# Fitting a nanobody to a TlpA family reductase

How can a binder cover exposed aromatic and aliphatic side chains while also satisfying the backbone groups and charges around them? That is the problem posed by this largely loop-built site on a TlpA family protein disulfide reductase from Fulvivirgaceae. The effects on binding described here may be plausible, but structures and outcomes alike are computed, not measured.

Target sequence, possibly a single domain: MIKKITFIAGIFFAMFFDVNAQESVEIIKFDRLESLINDKEGKVKIINFWATWCGPCVKELPHFEAAREEFSGKVSVNLISLDFADQLSKVNRFVQKKALKSDIYLLDEIDYNSWIDKVDKSWTGAIPATLIINEKTGERKFVESELEEKELYSLIQDFLSKS

Starting nanobody: EVQLVESGGGLVQPGGSLRLSCAASGFTFAPYLDSWVRQAPGKGLEWVSYINSYDGDTNYADSVKGRFTISRDNSKNTLYLQMNSLRAEDTASYYCARLGFGPGAQTVWGQGTLVTVSS

The predicted pose of the binder on its target:
């Protein structure tokens, strides 16, 4: 005796839109950036400063994405955009197009001379720039240049070896 | 050393027009982003527009889009902001800034020029 299983398909398959609002990059002020720098999760922390209008910045971003994946669980990667806040939609489209998976923030602090020294006294304000911190030891390094993948990986591995 | 000097501010009626100039002196080897930033009385800084020195890309704040036009005359080393259909809300001190990027970059601000839009 063959049981007919009538499956009512398709009709109740309502259009379940994944109505997740398109994730928007968080706009932050300096106090939030300072908190990110000072947070201690026992990792090696990378803070990279970039902008969509900065060619050398954009060229190095894949290296940071690769590092986030390679050192997952040991390294946190934070990409701080210096794009103007009114250009948030441009930043969001860029992040989506490049499929950036790191933690990304838009820093809305256009009076640069009021805060860049608080990040690192050696910083002239030029981008790209990268701050790397060992959260266990407090060791830090600031690099005011484009980083090639090999350079970035060597720097991370050096910081991890000192944990 | 690069210096930036703004000019062209003044009193104008709503619906009027002004052109601001920002004359740069000195030489910049690195690529840069020239921008206009404004500060209304008692308010914070608000970005208005930029032009990228390398590729000529321009962008505007939504509040000024369609009314303001940024341009640059490289032979005069001068940045311009053409402001049309001015509103009371455009009343501010207007600053030009040159944001350098890459090796040897600098960030430089002008002293500002006052625009007052009032009947």
């Amino acid at each position: 005796m063959i049981k007919k299983i009538t499956f009512i398909a398709g009709i109740f398959f309502a259009m379940f839109f994944d109505v997740n609002a398109q994730e928007s990059v968080e706009i932050i002020k300096f106090d939030r950036l300072e908190s990110l720098i000072n947070d201690k999760e026992g990792k090696v922390k990378i803070i990279n400063f970039w902008a969509t209008w900065c060619g050398p910045c954009v060229k190095e971003l894949p290296h940071f994405e690769a590092a986030r994946e390679e050192f997952s669980g040991k390294v946190s990667v934070n990409l701080i955009s210096l794009d103007f806040a009114d250009q948030l939609s441009k930043v969001n489209r860029f992040v989506q197009k490049k499929a950036l998976k790191s933690d990304i923030y838009l820093l809305d602090e256009i009076d640069y001379n009021s805060w860049i020294d608080k990040v690192d006294k050696s910083w002239t304000g030029a981008i790209p720039a990268t701050l790397i911190i060992n959260e266990k030891t407090g060791e830090r390094k600031f690099v005011e240049s484009e980083l090639e993948e090999k350079e970035l990986y060597s720097l991370i591995q050096d910081f991890l070896s000192k944990s | 050393e690069v210096q930036l000097v703004e000019s062209g501010g003044g009193l104008v009626q709503p619906g009027g027009s002004l052109r601001l100039s920002c004359a740069a002196s000195g030489f910049t080897f690195a690529p840069y982003l020239d921008s206009w930033v404004r500060q209304a009385p008692g308010k914070g800084l608000e970005w208005v527009s930029y032009i990228n020195s390398y590729d000529g890309d321009t962008n505007y704040a939504d509040s000024v889009k369609g009314r303001f036009t940024i341009s640059r005359d490289n032979s005069k080393n001068t940045l311009y902001l053409q402001m049309n259909s001015l509103r009371a809300e455009d009343t501010a001190s207007y600053y030009c800034a040159r944001l350098g990027f890459g090796p040897g970059a600098q960030t430089v601000w002008g002293q500002g020029t006052l625009v007052t839009v009032s009947s």

Numbering runs sequentially along each chain, not by an antibody scheme.

In the starting model, binder Leu33 and Tyr50 lie against target Trp53 and Phe84, while framework residues meet Phe84, Asp86, Gln87, Ile110 and Asp111. The binder's CDR3 loop reaches Tyr112 and the region around Cys54 and Ile127. Each candidate is made from, and compared with, the best design so far, called the incumbent.

## F101W + T107K

What happens when two CDR3 residues grow, one gaining a positive charge?

Prediction: The candidate ranks far worse. Binder Phe101 rests against target Trp53, Cys54, Pro56 and Ile127, and Thr107 grazes Tyr112, but the mutant has no reliable placement. Tryptophan may be too bulky or lysine poorly accommodated; the pair cannot tell us which.

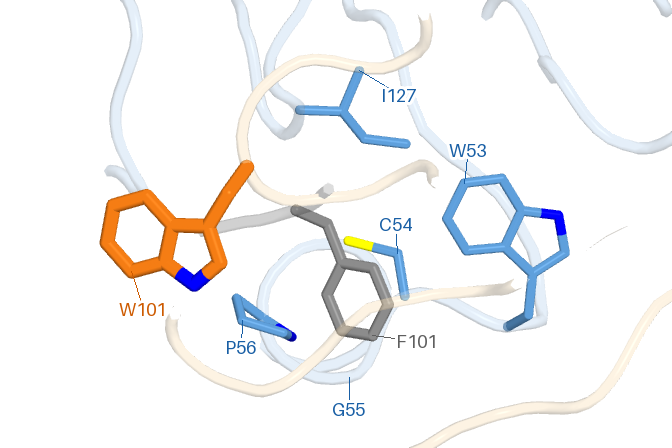
F101W is overlaid on the earlier pose near target Trp53, Cys54, Pro56 and Ile127, with the old side chain gray, the new one orange and target residues blue. Only one of the repeated predictions is pictured each time, with dashes for its possible hydrogen bonds; the text counts only contacts that most of the models share.

## S35R + N59S

How does the binder take an arginine in CDR1 and a smaller residue in CDR2?

Prediction: It comes out far behind, with an uncertain pose. In the incumbent, binder Ser35 brushes target Phe84 and Asn59 leans on Gln87. A long, charged arginine could crowd the Phe84 surface, although neither mutation is tested alone.

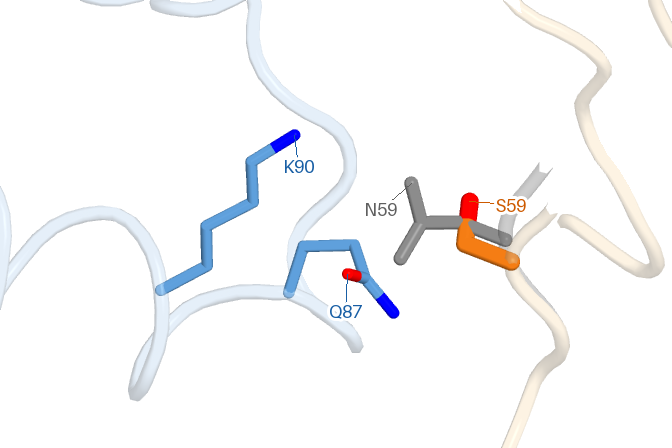
N59S is overlaid on the earlier pose beside target Gln87 and Lys90.

## F101Y

Does a hydroxyl on this CDR3 ring make a difference?

Prediction: The candidate is superior by the score and becomes the incumbent. Binder Tyr101 meets the same target residues as phenylalanine: Trp53, Cys54, Pro56 and Ile127. It keeps a flat ring for this nonpolar patch, but the unchanged contacts do not explain the gain.

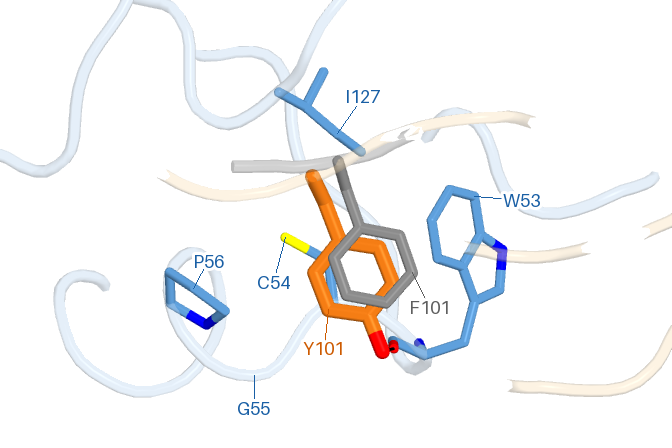
F101Y is shown with target Trp53, Cys54, Gly55, Pro56 and Ile127.

## N59A + A105G

What follows from trimming one side chain in CDR2 and another in CDR3?

Prediction: The pair comes out ahead, and both mutations are carried forward. Binder Ala59 keeps only a light touch on target Gln87. Where Ala105 skimmed target Thr124 and Ala126, Gly105 donates or accepts a backbone hydrogen bond with Thr124. Glycine's flexibility may permit this approach, though the credit belongs to the pair.

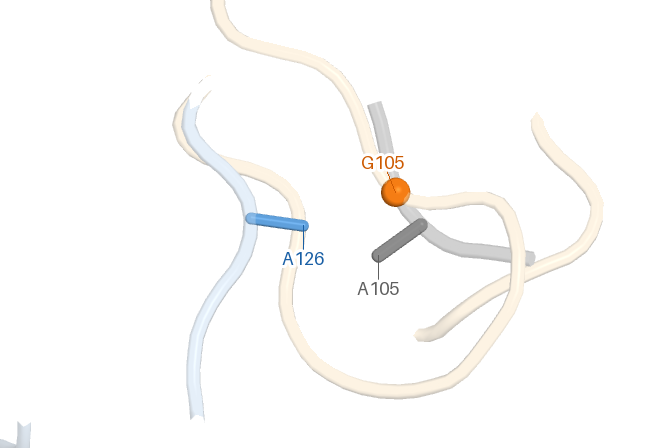
A105G is shown beside target Ala126.

## L99I

Does it matter where this CDR3 side chain branches?

Prediction: The candidate ranks about level, so the incumbent stays. Both leucine and isoleucine lie against target Trp53 and Tyr112, while binder Trp109 loses its contact with Tyr112. These aromatic neighbors appear to accept either hydrocarbon shape.

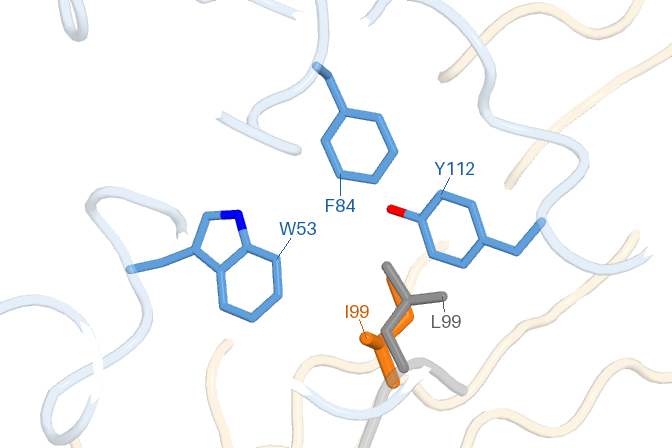
L99I is shown among target Trp53, Phe84 and Tyr112.

## Y50R

Can arginine stand in for this CDR2 tyrosine?

Prediction: The candidate is far inferior by the score and cannot be placed with confidence. Binder Tyr50 covers target Trp53 and Phe84 and hydrogen-bonds to Lys90. Arginine removes the ring and would bring positive charge near that lysine, both plausible costs.

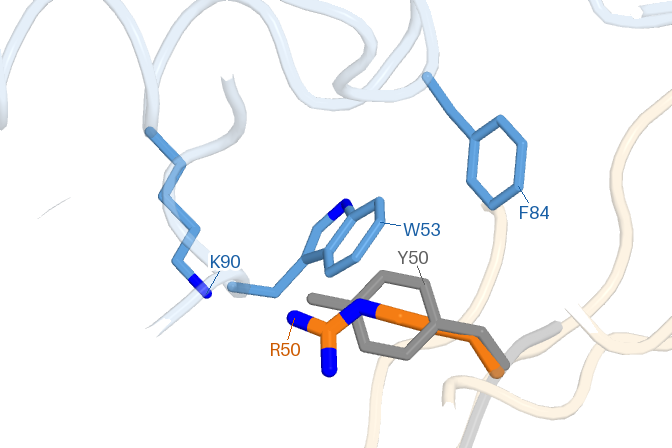
Y50R is shown with target Trp53, Phe84 and Lys90.

## Q106N

What does shortening a CDR3 amide do?

Prediction: The ranking is essentially unchanged, and the mutation is not kept. Like glutamine, binder Asn106 only brushes target Thr124 and Ala126, so its length probably matters little. Elsewhere, binder Asp62 comes near the similarly charged target Asp86, without an evident net penalty.

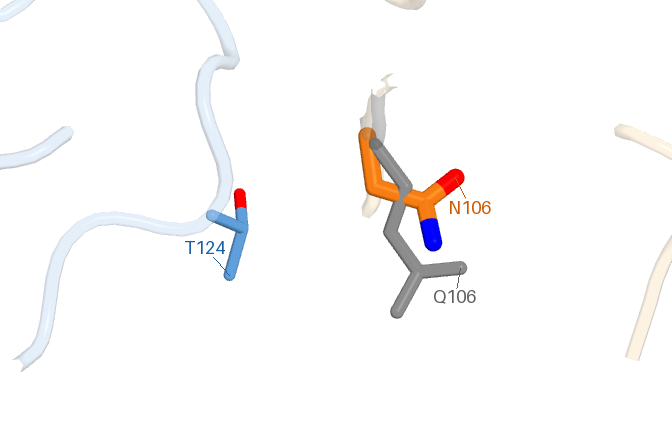
Q106N is shown next to target Thr124.

## L33Y + L99V

How does enlarging one leucine in CDR1 while shrinking another in CDR3 fare?

Prediction: This pair ranks far worse and yields no dependable pose. Binder Leu33 sits against target Trp53 and Phe84, and Leu99 against Trp53 and Tyr112. Tyrosine might overfill its space, or valine might leave a gap; their effects cannot be separated.

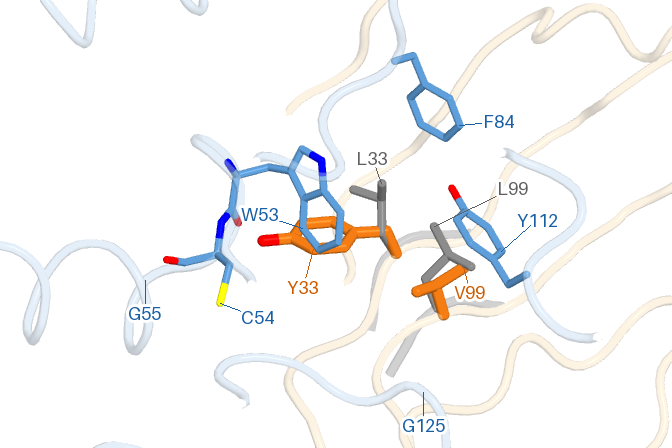
L33Y + L99V is overlaid on the earlier pose among target Trp53, Phe84 and Tyr112.

## Y101P

What if proline replaces the aromatic ring at this CDR3 position?

Prediction: The candidate falls far behind, its placement unresolved. Binder Tyr101 spans target Trp53, Cys54, Pro56 and Ile127. Proline offers much less surface, lacks a backbone NH and restricts the loop, any of which could disturb the fit.

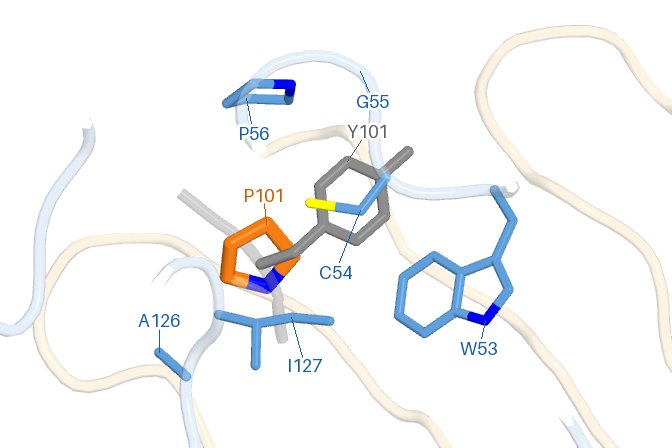
Y101P is shown near target Trp53, Cys54, Pro56 and Ile127.

## L33R

How does a positive charge fare at this CDR1 position?

Prediction: It is far inferior by the score, with no trustworthy pose. Binder Leu33 supplies compact hydrocarbon against target Trp53 and Phe84. Arginine can stack on rings, but here it is probably too long or too costly to strip of water.

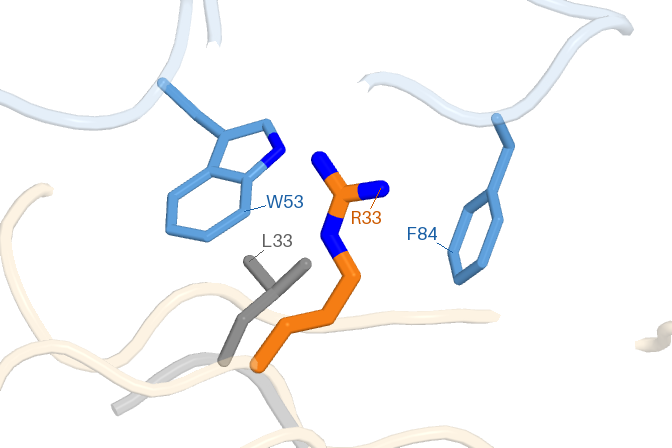
L33R is shown beside target Trp53 and Phe84.

## L33D + L99I

What about a negative charge there, together with isoleucine in CDR3?

Prediction: The candidate ranks far worse, and its position on the target is uncertain. L99I alone is neutral and preserves contact with target Trp53 and Tyr112, which points to binder Asp33. A carboxylate is probably a poor substitute for leucine against Trp53 and Phe84.

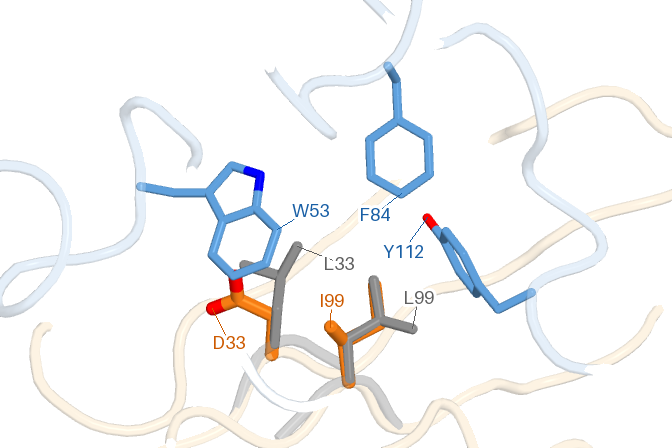
L33D + L99I is overlaid on the earlier pose with target Trp53, Phe84 and Tyr112.

## L99I + G102S

How does the same isoleucine combine with a serine further along CDR3?

Prediction: The pair ranks better and becomes the incumbent. Binder Ile99 retains target Trp53 and Tyr112. Ser102 keeps glycine's backbone hydrogen bond with target Ile127, nestles against Ala126, Ile127, Pro128 and Glu144, and hydrogen-bonds to the backbones of Pro128 and Ser145. Since L99I alone is neutral, serine probably drives the gain by satisfying backbone groups in a small space.

Other binder residues adjust. Gly100 gains a hydrogen bond to the target's Ile127 backbone, Tyr101 gains one to the Trp53 backbone, and Thr107 settles against Gly125. Tyr50 loses contact with Trp53, and Tyr101 with Ile127.

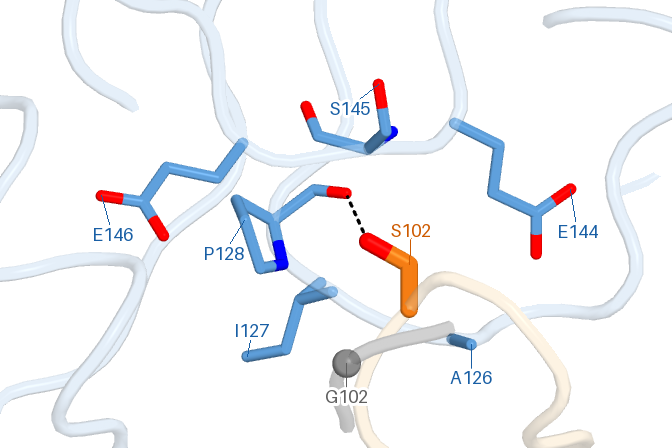
G102S is shown with target Ala126, Ile127, Pro128, Glu144 and Ser145.

## S102G + Q106V

What results from restoring glycine and placing valine nearby in CDR3?

Prediction: The candidate comes out behind, so the incumbent stays. Binder Gly102 keeps only the backbone bond with target Ile127, and Tyr101 loses its bond to Trp53. Val106 makes no lasting contact where glutamine grazed Thr124 and Ala126. The result fits a useful role for serine, though valine may share the cost.

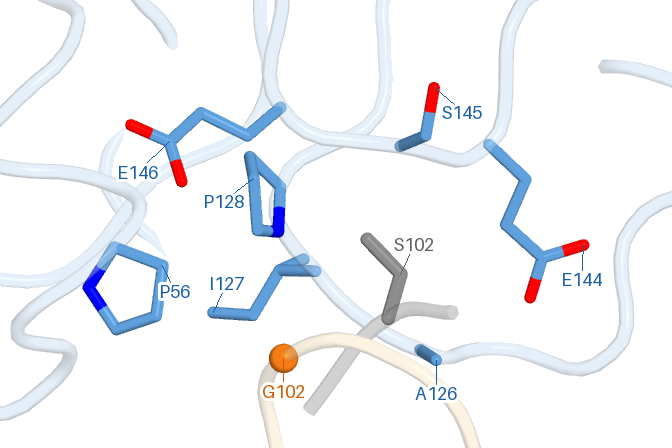
S102G is shown with target Ala126, Ile127, Pro128, Glu144 and Ser145.

## S35R + T107P

How does the CDR1 arginine fare alongside a proline in CDR3?

Prediction: The candidate is far inferior by the score and lacks a credible pose. Binder Thr107 lies against target Tyr112 and Gly125 and hydrogen-bonds to the backbones of Thr124 and Gly125. Proline would remove both its hydroxyl and its NH. However, Arg35, replacing a serine that skims target Phe84, also appears in an earlier large loss, so either mutation could be responsible.

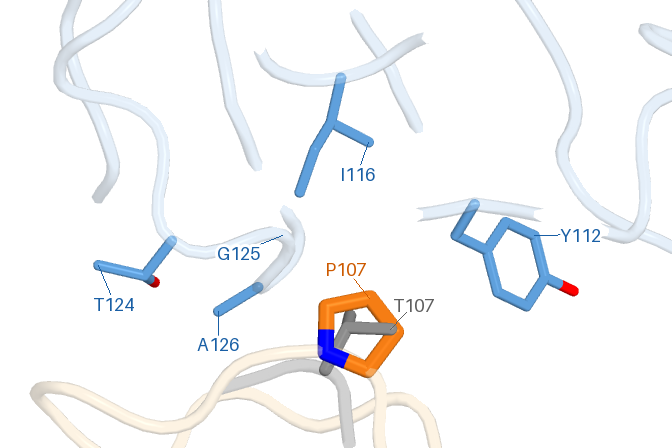
T107P is shown near target Tyr112, Thr124, Gly125 and Ala126.

## Y50W + D57S

What happens when CDR2 gains a larger ring and loses an acid?

Prediction: The two designs rank about equally, and the incumbent is retained. Binder Trp50 keeps target Phe84, adds Trp53, and hydrogen-bonds to Gln87 instead of Lys90. Ser57 gives up aspartate's salt bridge with Lys90 and finds no steady partner. Binder Ser35 takes up contact with Phe84 as Leu33 loses it, and Trp109 trades target Tyr112 for Asp111. Gains and losses may cancel.

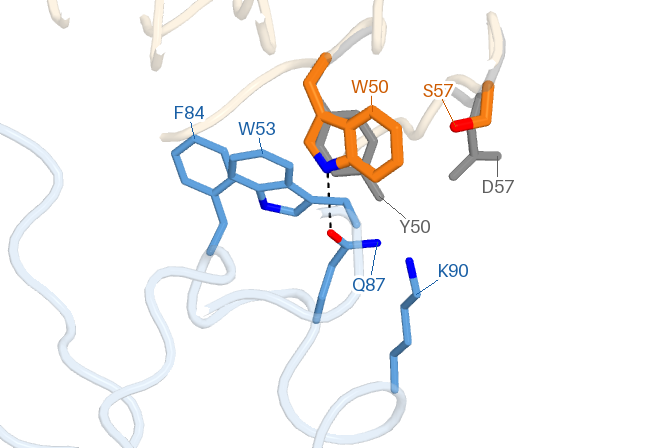
Y50W + D57S is shown with target Trp53, Phe84, Gln87 and Lys90.

## What this target asks of a binder

The best design carries N59A + L99I + F101Y + G102S + A105G. It ranks far better than the start, and its predicted interface is confident.

Final nanobody: EVQLVESGGGLVQPGGSLRLSCAASGFTFAPYLDSWVRQAPGKGLEWVSYINSYDGDTAYADSVKGRFTISRDNSKNTLYLQMNSLRAEDTASYYCARIGYSPGGQTVWGQGTLVTVSS

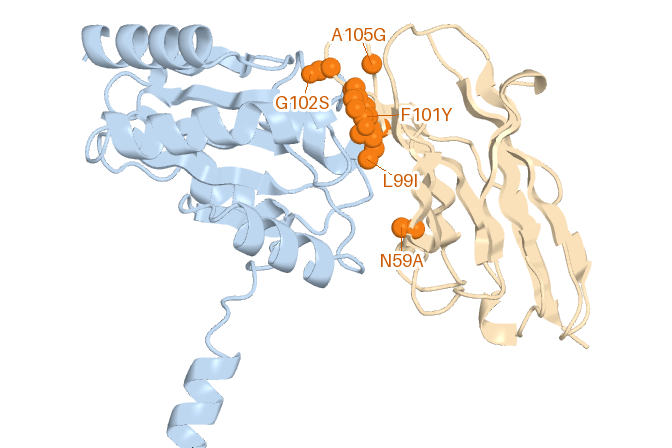
The whole final complex is shown with the target pale blue, the binder pale orange and side chains that differ from the start as orange spheres.

The predictions favor nonpolar cover for target Trp53, Phe84 and Tyr112: leucine at binder position 33, leucine or isoleucine at 99, and an aromatic ring at 50. Tyr50 and Asp57 engage target Lys90, though the Trp50 and Ser57 pair does about as well. Binder Val37, Leu45 and Trp47 add framework contacts that remain untested.

In CDR3, the predictions favor tyrosine at 101 against target Trp53, Cys54 and Pro56, and a small hydroxyl side chain at 102 for the Pro128 and Ser145 backbones. Binder Gly100, Gly105 and Thr107 bond to the target's backbone between Thr124 and Ile127, with Gly105 supported only together with Ala59. Position 106 accepts either amide.

The predictions argue against charge at binder position 33, arginine at 50 and proline at 101. Tyr33, Arg35, Ser59, Val99, Trp101, Val106, Lys107 and Pro107 appear only in losing pairs, so they warrant caution, but their individual effects are unknown.